# Designing an antibody against a Streptomyces ABM domain-containing protein

A glutamate, one of several on a helical face of this Streptomyces ABM domain-containing protein, meets arginines from both chains of our starting antibody Fv. All structures and binding effects here are computed rather than measured, and may be mistaken.

Target: MSQMALCVRFTLRDGAGEEFDELVQEAVAAVLEHEPDTLVYACSEVEGAPNQRVFFELYADRAAFDEHGRQPHVRHFLSESKKYAEKTEIDHLRPYAGKFPSPPA

Starting antibody: VH: QVQLVQSGAEVKKPGSSVKVSCKASGYTETVKRIHWVRQAPGQGLEWMGIIWFSDGLTYYNQRFKGRVTITADESTSTAYMELSSLRSEDTAVYYCARHSSKVGGPDYWGQGTLVTVSS VL: DIVMTQTPLSLSVTPGQPASISCRSSQSLLDIFRFNRLHWYLQKPGQSPQLLIYKISNRASGVPDRFSGSGSGTDFTLKISRVEAEDVGVYYCMQRVRARLTFGQGTKLEIK

Predicted starting complex, target first:
Amino acid sequence: MSQMALCVRFTLRDGAGEEFDELVQEAVAAVLEHEPDTLVYACSEVEGAPNQRVFFELYADRAAFDEHGRQPHVRHFLSESKKYAEKTEIDHLRPYAGKFPSPPA
Amino acid sequence: QVQLVQSGAEVKKPGSSVKVSCKASGYTETVKRIHWVRQAPGQGLEWMGIIWFSDGLTYYNQRFKGRVTITADESTSTAYMELSSLRSEDTAVYYCARHSSKVGGPDYWGQGTLVTVSS
Amino acid sequence: DIVMTQTPLSLSVTPGQPASISCRSSQSLLDIFRFNRLHWYLQKPGQSPQLLIYKISNRASGVPDRFSGSGSGTDFTLKISRVEAEDVGVYYCMQRVRARLTFGQGTKLEIK
Repeated sequence: MSQMALCVRFTLRDGAGEEFDELVQEAVAAVLEHEPDTLVYACSEVEGAPNQRVFFELYADRAAFDEHGRQPHVRHFLSESKKYAEKTEIDHLRPYAGKFPSPPA
Repeated sequence: QVQLVQSGAEVKKPGSSVKVSCKASGYTETVKRIHWVRQAPGQGLEWMGIIWFSDGLTYYNQRFKGRVTITADESTSTAYMELSSLRSEDTAVYYCARHSSKVGGPDYWGQGTLVTVSS
Repeated sequence: DIVMTQTPLSLSVTPGQPASISCRSSQSLLDIFRFNRLHWYLQKPGQSPQLLIYKISNRASGVPDRFSGSGSGTDFTLKISRVEAEDVGVYYCMQRVRARLTFGQGTKLEIK
């Protein structure tokens, strides 16, 4: 089973940072509680681009990725975040090297 | 101004259920999320859960595991908290409170609803 | 579950004198979020709680500047520079971390 990863870039509407970040913090909290097979869900500001946010996401396998997509907190985040993000860009990644967390047992 | 108006006091028997309402209104700010918090007599504040009006997404304090159901009706701007299998320990004032994204938590609170559980 | 511990649980203050209330979290939250959502509430006798300080140090609208908040990591403090009679009530800290909110047990402030 191959791990799956995403890099997601959000370009935010002017003045939307606080509302977007509140949604992110709620989503991250729910991922921590409910998604043991989502191995990394790291949300970052971008230095020099205050209206951008970048998520790096790592899933144990395709089933973990699909389960992430079915979570109510994920669907909620995607629906509500559209109010604050003017553009979303997604790179689907195949990890080939690195230091990663171990999959759950 | 945001205003939260709760339903009136209730007296309940052990083993029954109670449903408390919280109607939200505001002139310039839509209330998007409501917390429920209770306070037993002479005791502190205990968070019960939160709901989004838009899609009904909820998070609960696990201490109430399976006994609390929070719902919302966006068309009437009303949230509800139902607590089942009532015990005498559930005697408390039940508050609703608006979630503010700027604050990152409750800012405006309802007047509270006293629920008394006795035989 | 995160536990919020307040000290003291009760405080009796002469009007015009300062007061200080501590709130300690059982967990540091900085490893996942850049800051704690640590808030302070005042519940005056017979009233609903009211927001006093949010995000550690920001005063809510209408809150006098004699109230201030500080802290980081697991340790937070609410200070009242000059206590007035209207300040009586129970003070709660509250921390939001992950999807949950946790209140401290409360500090009752009385006037001597």

H: and L: mark the antibody's heavy and light chains, each numbered sequentially, and unprefixed residues belong to the target. The glutamate is Glu22, which shares H:Arg33 and L:Arg96 with Glu26, while CDR-H2 lies against His76 and Glu80. Each variant is made from the best design so far, called the reference, and compared with it.

1. Here's the takeaway for H:L57Y with L:R98G: predicted binding improves. In CDR-H2, leucine touches only His76, whereas the broader tyrosine also covers Pro72 and His73. In CDR-L3, glycine largely gives up arginine's contacts with Ala29 and Leu32. Either change could be responsible, and both enter the reference.

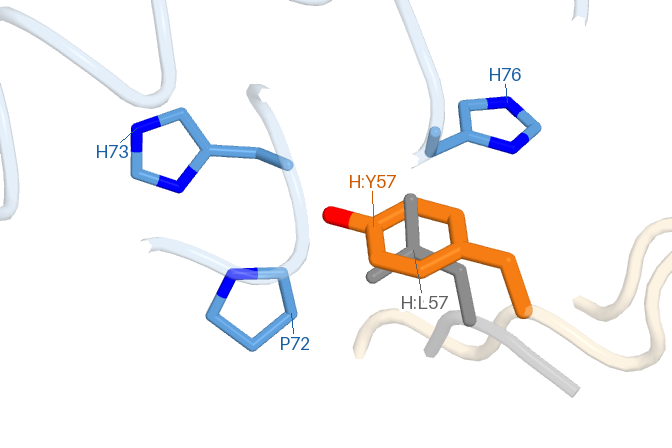
H:L57Y beside Pro72, His73 and His76, with the old side chain gray, the new one orange and target residues blue. Each close-up shows one of several predicted models, with close polar atoms joined by dashes; some don't hold up in repeat predictions, and the text doesn't count them.

2. Our model estimates that L:F35L leaves binding about the same. Phenylalanine and leucine both rest against Gln25 from CDR-L1, suggesting that this contact needs no aromatic ring. The reference keeps phenylalanine.

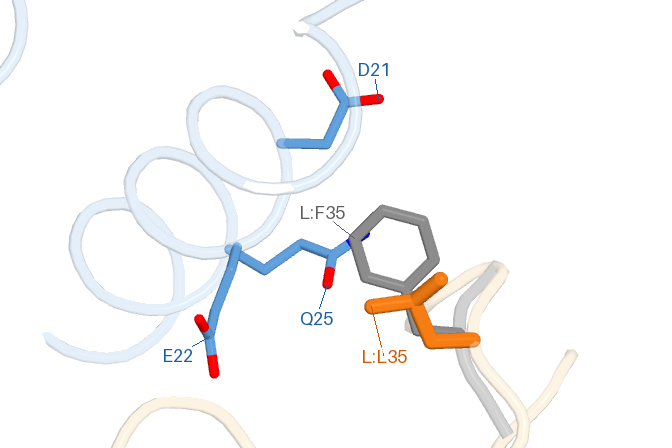
L:F35L beside Asp21, Glu22 and Gln25.

3. If you make H:S101V, predicted binding goes up. This CDR-H3 serine hydrogen-bonds to Glu19 and Glu22, while valine fits against both and Glu18, plausibly along their nonpolar stems. Salt bridges also appear from H:Arg33 to Glu19 and from L:Arg37 to Glu22. Valine is carried forward.

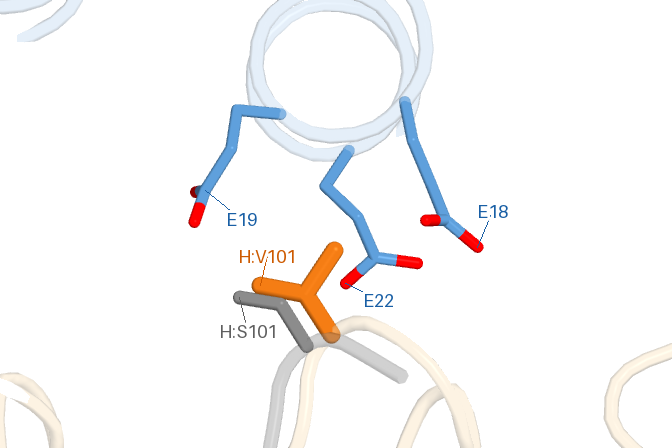
H:S101V beside Glu18, Glu19 and Glu22.

4. Predicted binding under L:F33Y with L:R37N is improved. In CDR-L1, tyrosine keeps the ring's contacts with Gln25 and Val28 and adds a hydrogen bond to the Gln25 backbone. Asparagine trades arginine's Glu22 salt bridge for a hydrogen bond to Gln25. Their contributions cannot be separated here, and both join the reference.

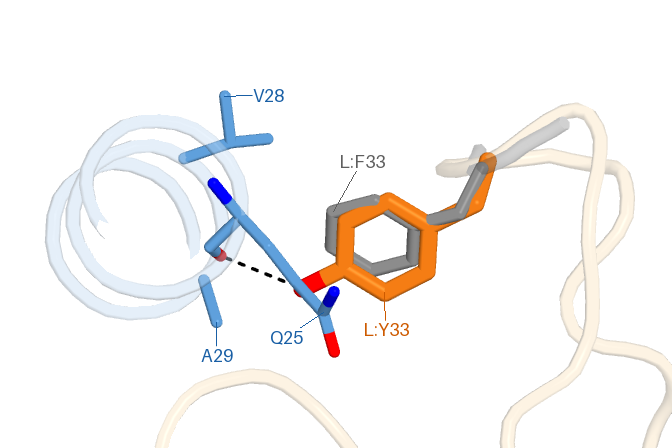
L:F33Y beside Gln25, Val28 and Ala29.

5. Judged against the reference, H:G104H confers greatly diminished predicted binding. Glycine in CDR-H3 only grazes Glu22; histidine presses against it and hydrogen-bonds to Glu18. However, H:Val101 loses contact with Glu22 and L:Tyr33 loses its backbone bond, so the added bulk may unsettle the fit. Glycine stays.

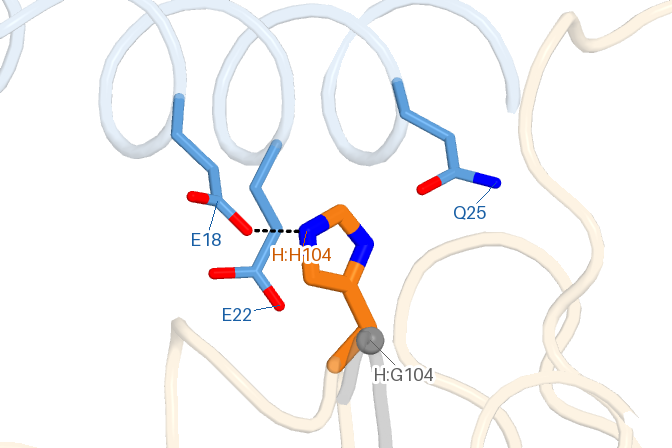
H:G104H beside Glu18, Glu22 and Gln25.

6. In the presence of H:G104S and L:Y33F, modelled binding appears unaffected. Serine makes a hydrogen bond to Glu22 that glycine lacks, while phenylalanine retains the ring contacts but loses the bond to the Gln25 backbone. The effects may cancel, or both may be small. Neither change is kept.

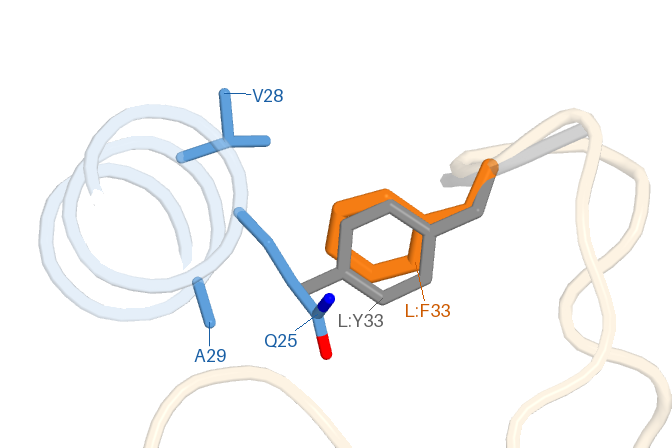
L:Y33F beside Gln25, Val28 and Ala29.

7. The takeaway for H:D55Y with L:R100N is that predicted binding deteriorates sharply. In CDR-H2, aspartate's hydrogen bond to His76 gives way to tyrosine's bond to Ser79. In CDR-L3, asparagine has no lasting contact to replace arginine's Glu33 salt bridge. Either loss could outweigh removing a negative charge near Glu80. The reference stands.

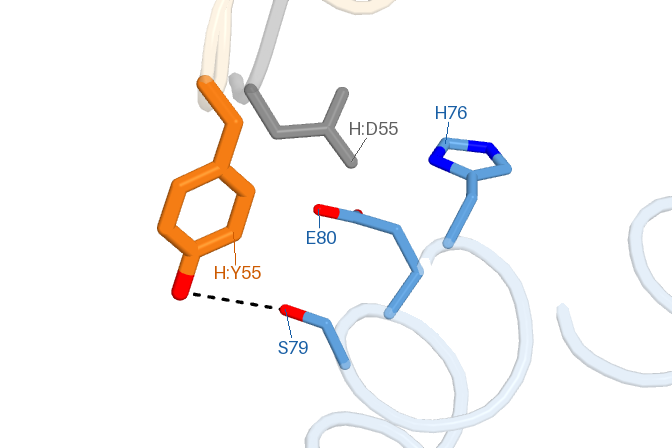
H:D55Y beside His76, Ser79 and Glu80.

8. Our model estimates that H:G104L with L:R96E greatly diminishes binding. Leucine adds bulk against Glu22, where glycine makes little contact. In CDR-L3, glutamate loses arginine's salt bridges to Glu22 and Glu26 and brings negative charge toward an acidic surface. Both changes may hurt, and both are dropped.

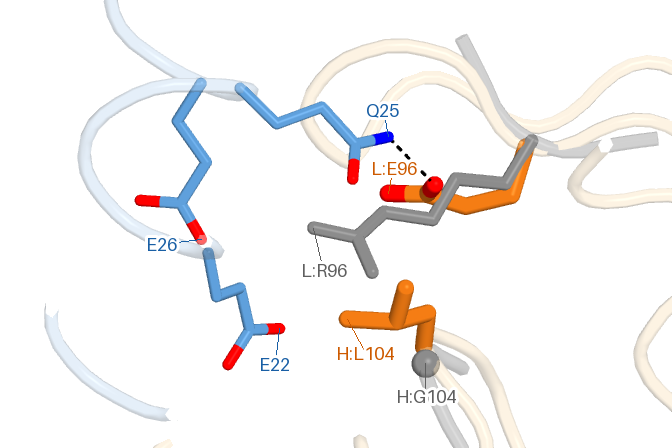
L:R96E and H:G104L beside Glu22, Gln25 and Glu26.

9. If you make H:R33N and H:S54N, predicted binding goes down. H:Asn54 preserves serine's hydrogen bond to Glu80, but H:Asn33 in CDR-H1 loses the salt bridges to Glu22 and Glu26. The missing arginine is the likelier cause, though the pairing leaves this unproven. The reference is unchanged.

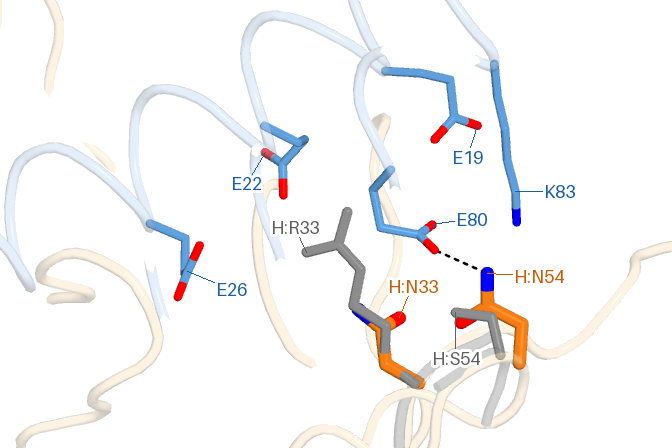
H:R33N and H:S54N beside Glu19, Glu22, Glu26, Glu80 and Lys83.

10. Predicted binding under H:Y57L with H:V101S is roughly preserved. Leucine holds Pro72 and His76 but loses His73, and serine swaps valine's glutamate contacts for a hydrogen bond to Glu22. Both reverse earlier changes, and the contacts do not clearly explain why this costs so little. The reference retains tyrosine and valine.

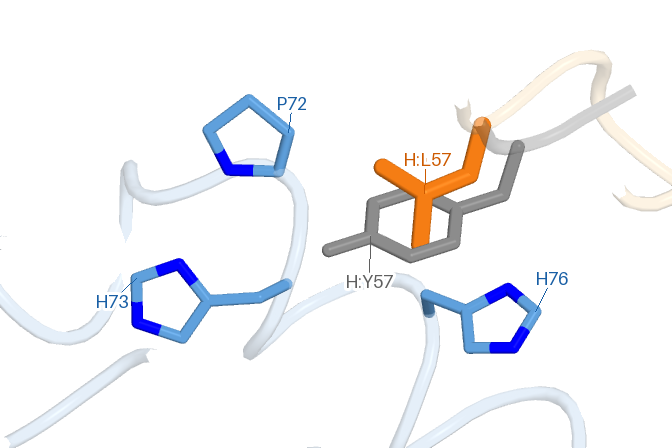
H:Y57L beside Pro72, His73 and His76.

11. Against the reference, H:W52R with H:Y57L confers much weaker predicted binding. The CDR-H2 tryptophan spans Leu23, Glu26, His76 and Glu80 and hydrogen-bonds to His76. Arginine instead pairs with Glu80, close to the like charge of Lys83, while leucine keeps only His76 of tyrosine's partners. Reduced surface contact probably contributes, and neither change is adopted.

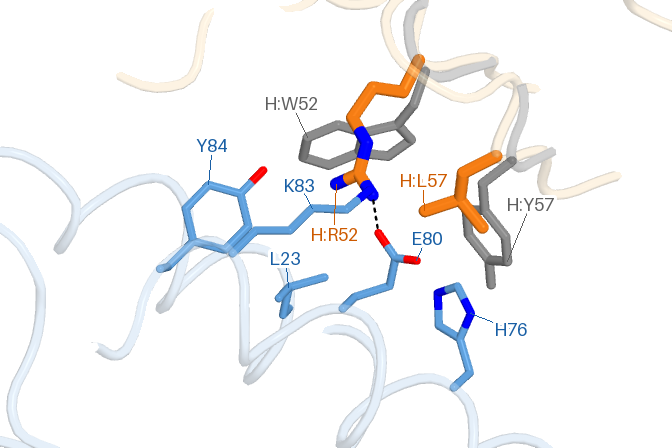
H:W52R and H:Y57L near Leu23, His76, Glu80, Lys83 and Tyr84, with the old binder laid onto the new pose.

12. With H:S54G, modelled binding appears unaffected. Glycine loses serine's hydrogen bond and merely brushes Glu80. That bond seems to add little, perhaps because water can replace it. Serine remains in the reference.

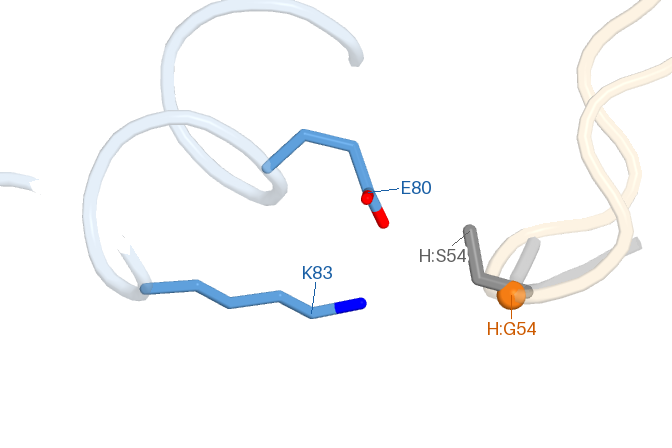
H:S54G beside Glu80 and Lys83.

13. Here's the takeaway for H:R33Y: predicted binding deteriorates. The salt bridges to Glu22 and Glu26 disappear, and tyrosine only skims Leu23 and Glu26. This single change supports the inference from variant 9 that positive charge matters here. Arginine stays.

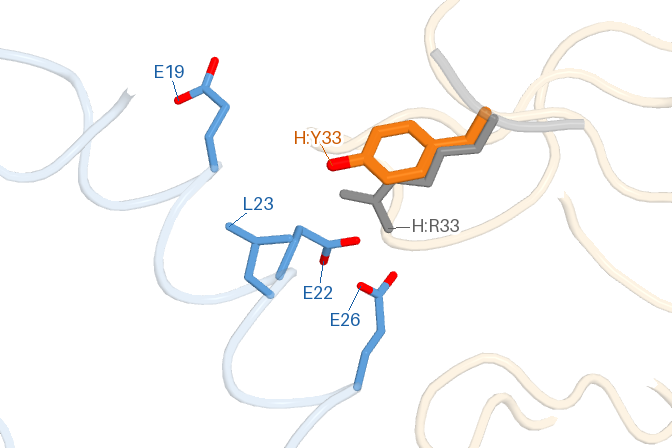
H:R33Y beside Glu19, Glu22, Leu23 and Glu26.

14. Our model estimates that H:D55Q with L:Y33T diminishes binding. Glutamine keeps aspartate's hydrogen bond to His76 and adds bonds to Ser79 and Glu80. The smaller threonine loses tyrosine's hold on Gln25 and Val28, and neighboring L:Ile32 leaves Leu32. The CDR-L1 losses plausibly dominate, and the reference stands.

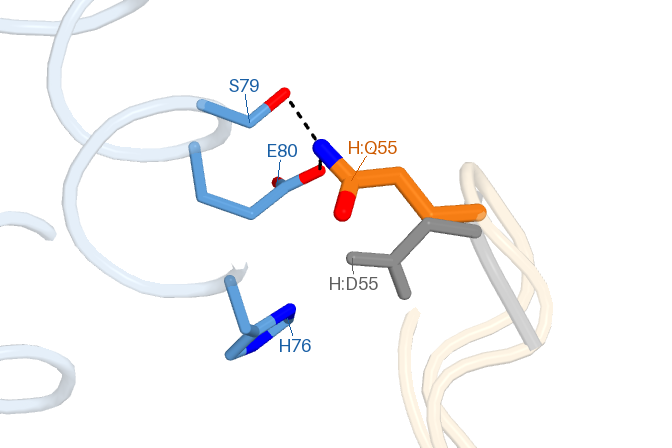
H:D55Q beside His76, Ser79 and Glu80.

15. If you make H:G104K and L:R96H, predicted binding falls steeply. Lysine, like glycine, makes only glancing contact despite the nearby glutamates. Histidine loses arginine's bridges to Glu22 and Glu26, and L:Tyr33 and L:Asn37 release Gln25. Positive charge apparently needs precise placement, although either change could drive the decline. Both are discarded.

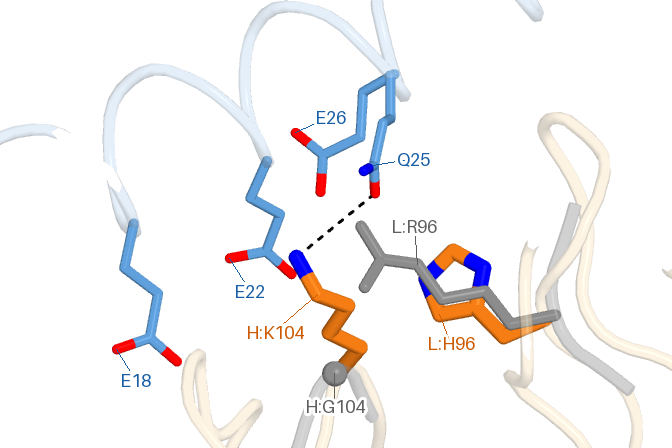
L:R96H and H:G104K beside Glu18, Glu22, Gln25 and Glu26.

16. Predicted binding under H:W52R with L:G98W is roughly preserved. Arginine gives up tryptophan's contacts with His76 and Glu80, but this time keeps Leu23 and forms a salt bridge with Glu26. Where glycine hardly reaches the target, L:Trp98 covers Gln25, Val28, Ala29 and Leu32, which may compensate. The reference is unchanged.

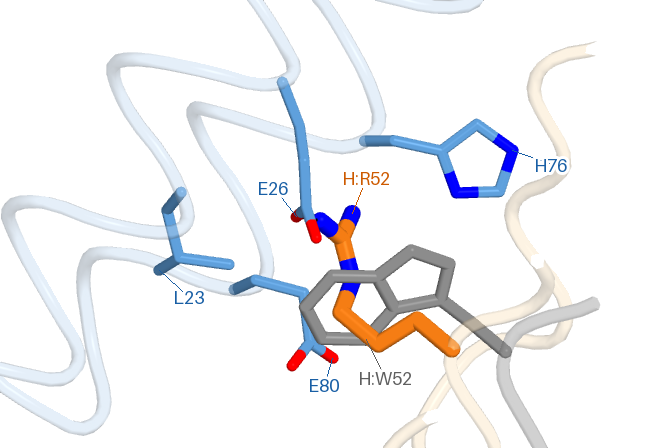
H:W52R beside Leu23, Glu26, His76 and Glu80.

17. Judged against the reference, H:Y57T with L:F35L confers diminished predicted binding. Threonine hydrogen-bonds to His76 but loses Pro72 and His73, while H:Tyr59 and L:Arg100 lose their links to Glu33. Leucine still meets Gln25 and is neutral alone in variant 2, which points toward threonine as the cause. Neither change is kept.

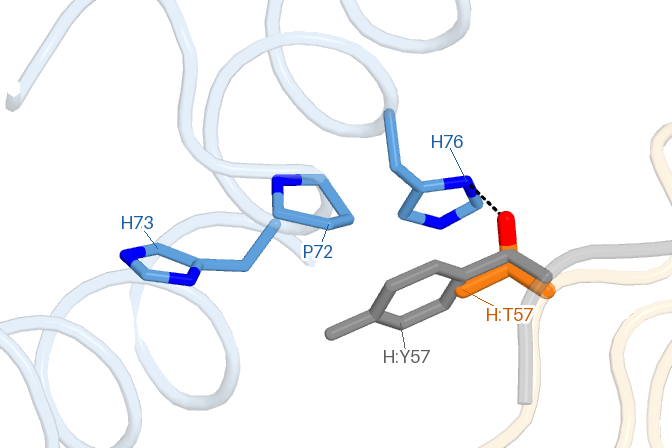
H:Y57T beside Pro72, His73 and His76.

The best design overall is variant 4, carrying H:L57Y, H:S101V, L:F33Y, L:R37N and L:R98G. It is predicted to bind far better than the start, and its interface is modelled with confidence.

Final antibody: VH: QVQLVQSGAEVKKPGSSVKVSCKASGYTETVKRIHWVRQAPGQGLEWMGIIWFSDGYTYYNQRFKGRVTITADESTSTAYMELSSLRSEDTAVYYCARHSVKVGGPDYWGQGTLVTVSS VL: DIVMTQTPLSLSVTPGQPASISCRSSQSLLDIYRFNNLHWYLQKPGQSPQLLIYKISNRASGVPDRFSGSGSGTDFTLKISRVEAEDVGVYYCMQRVGARLTFGQGTKLEIK

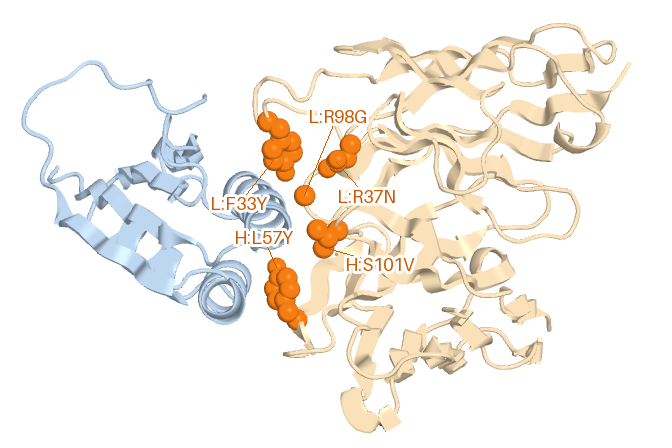
The whole final complex, with the target pale blue, the binder pale orange and side chains that differ from the start as orange spheres.

What does this target want from a binder? The predictions favor positive charge facing Glu22 and Glu26, supplied by H:Arg33 and L:Arg96. The evidence is cleanest for H:Arg33, since L:Arg96, like L:Arg100 opposite Glu33, is only replaced alongside another change.

Around these charges, the predictions favor broad side chains: H:Trp52 between Leu23 and His76, tyrosine or possibly leucine at H:57 against Pro72 and His76, and an aromatic ring at L:33 over Gln25 and Val28. Valine suits H:101, though its advantage seems to depend on context. H:54 tolerates glycine, and L:35 tolerates leucine.

Finally, the predictions favor keeping H:104 small. They argue against trading away the arginines that face Glu22 and Glu26, or shortening H:57 or L:33 to threonine, even when the variant gains new hydrogen bonds.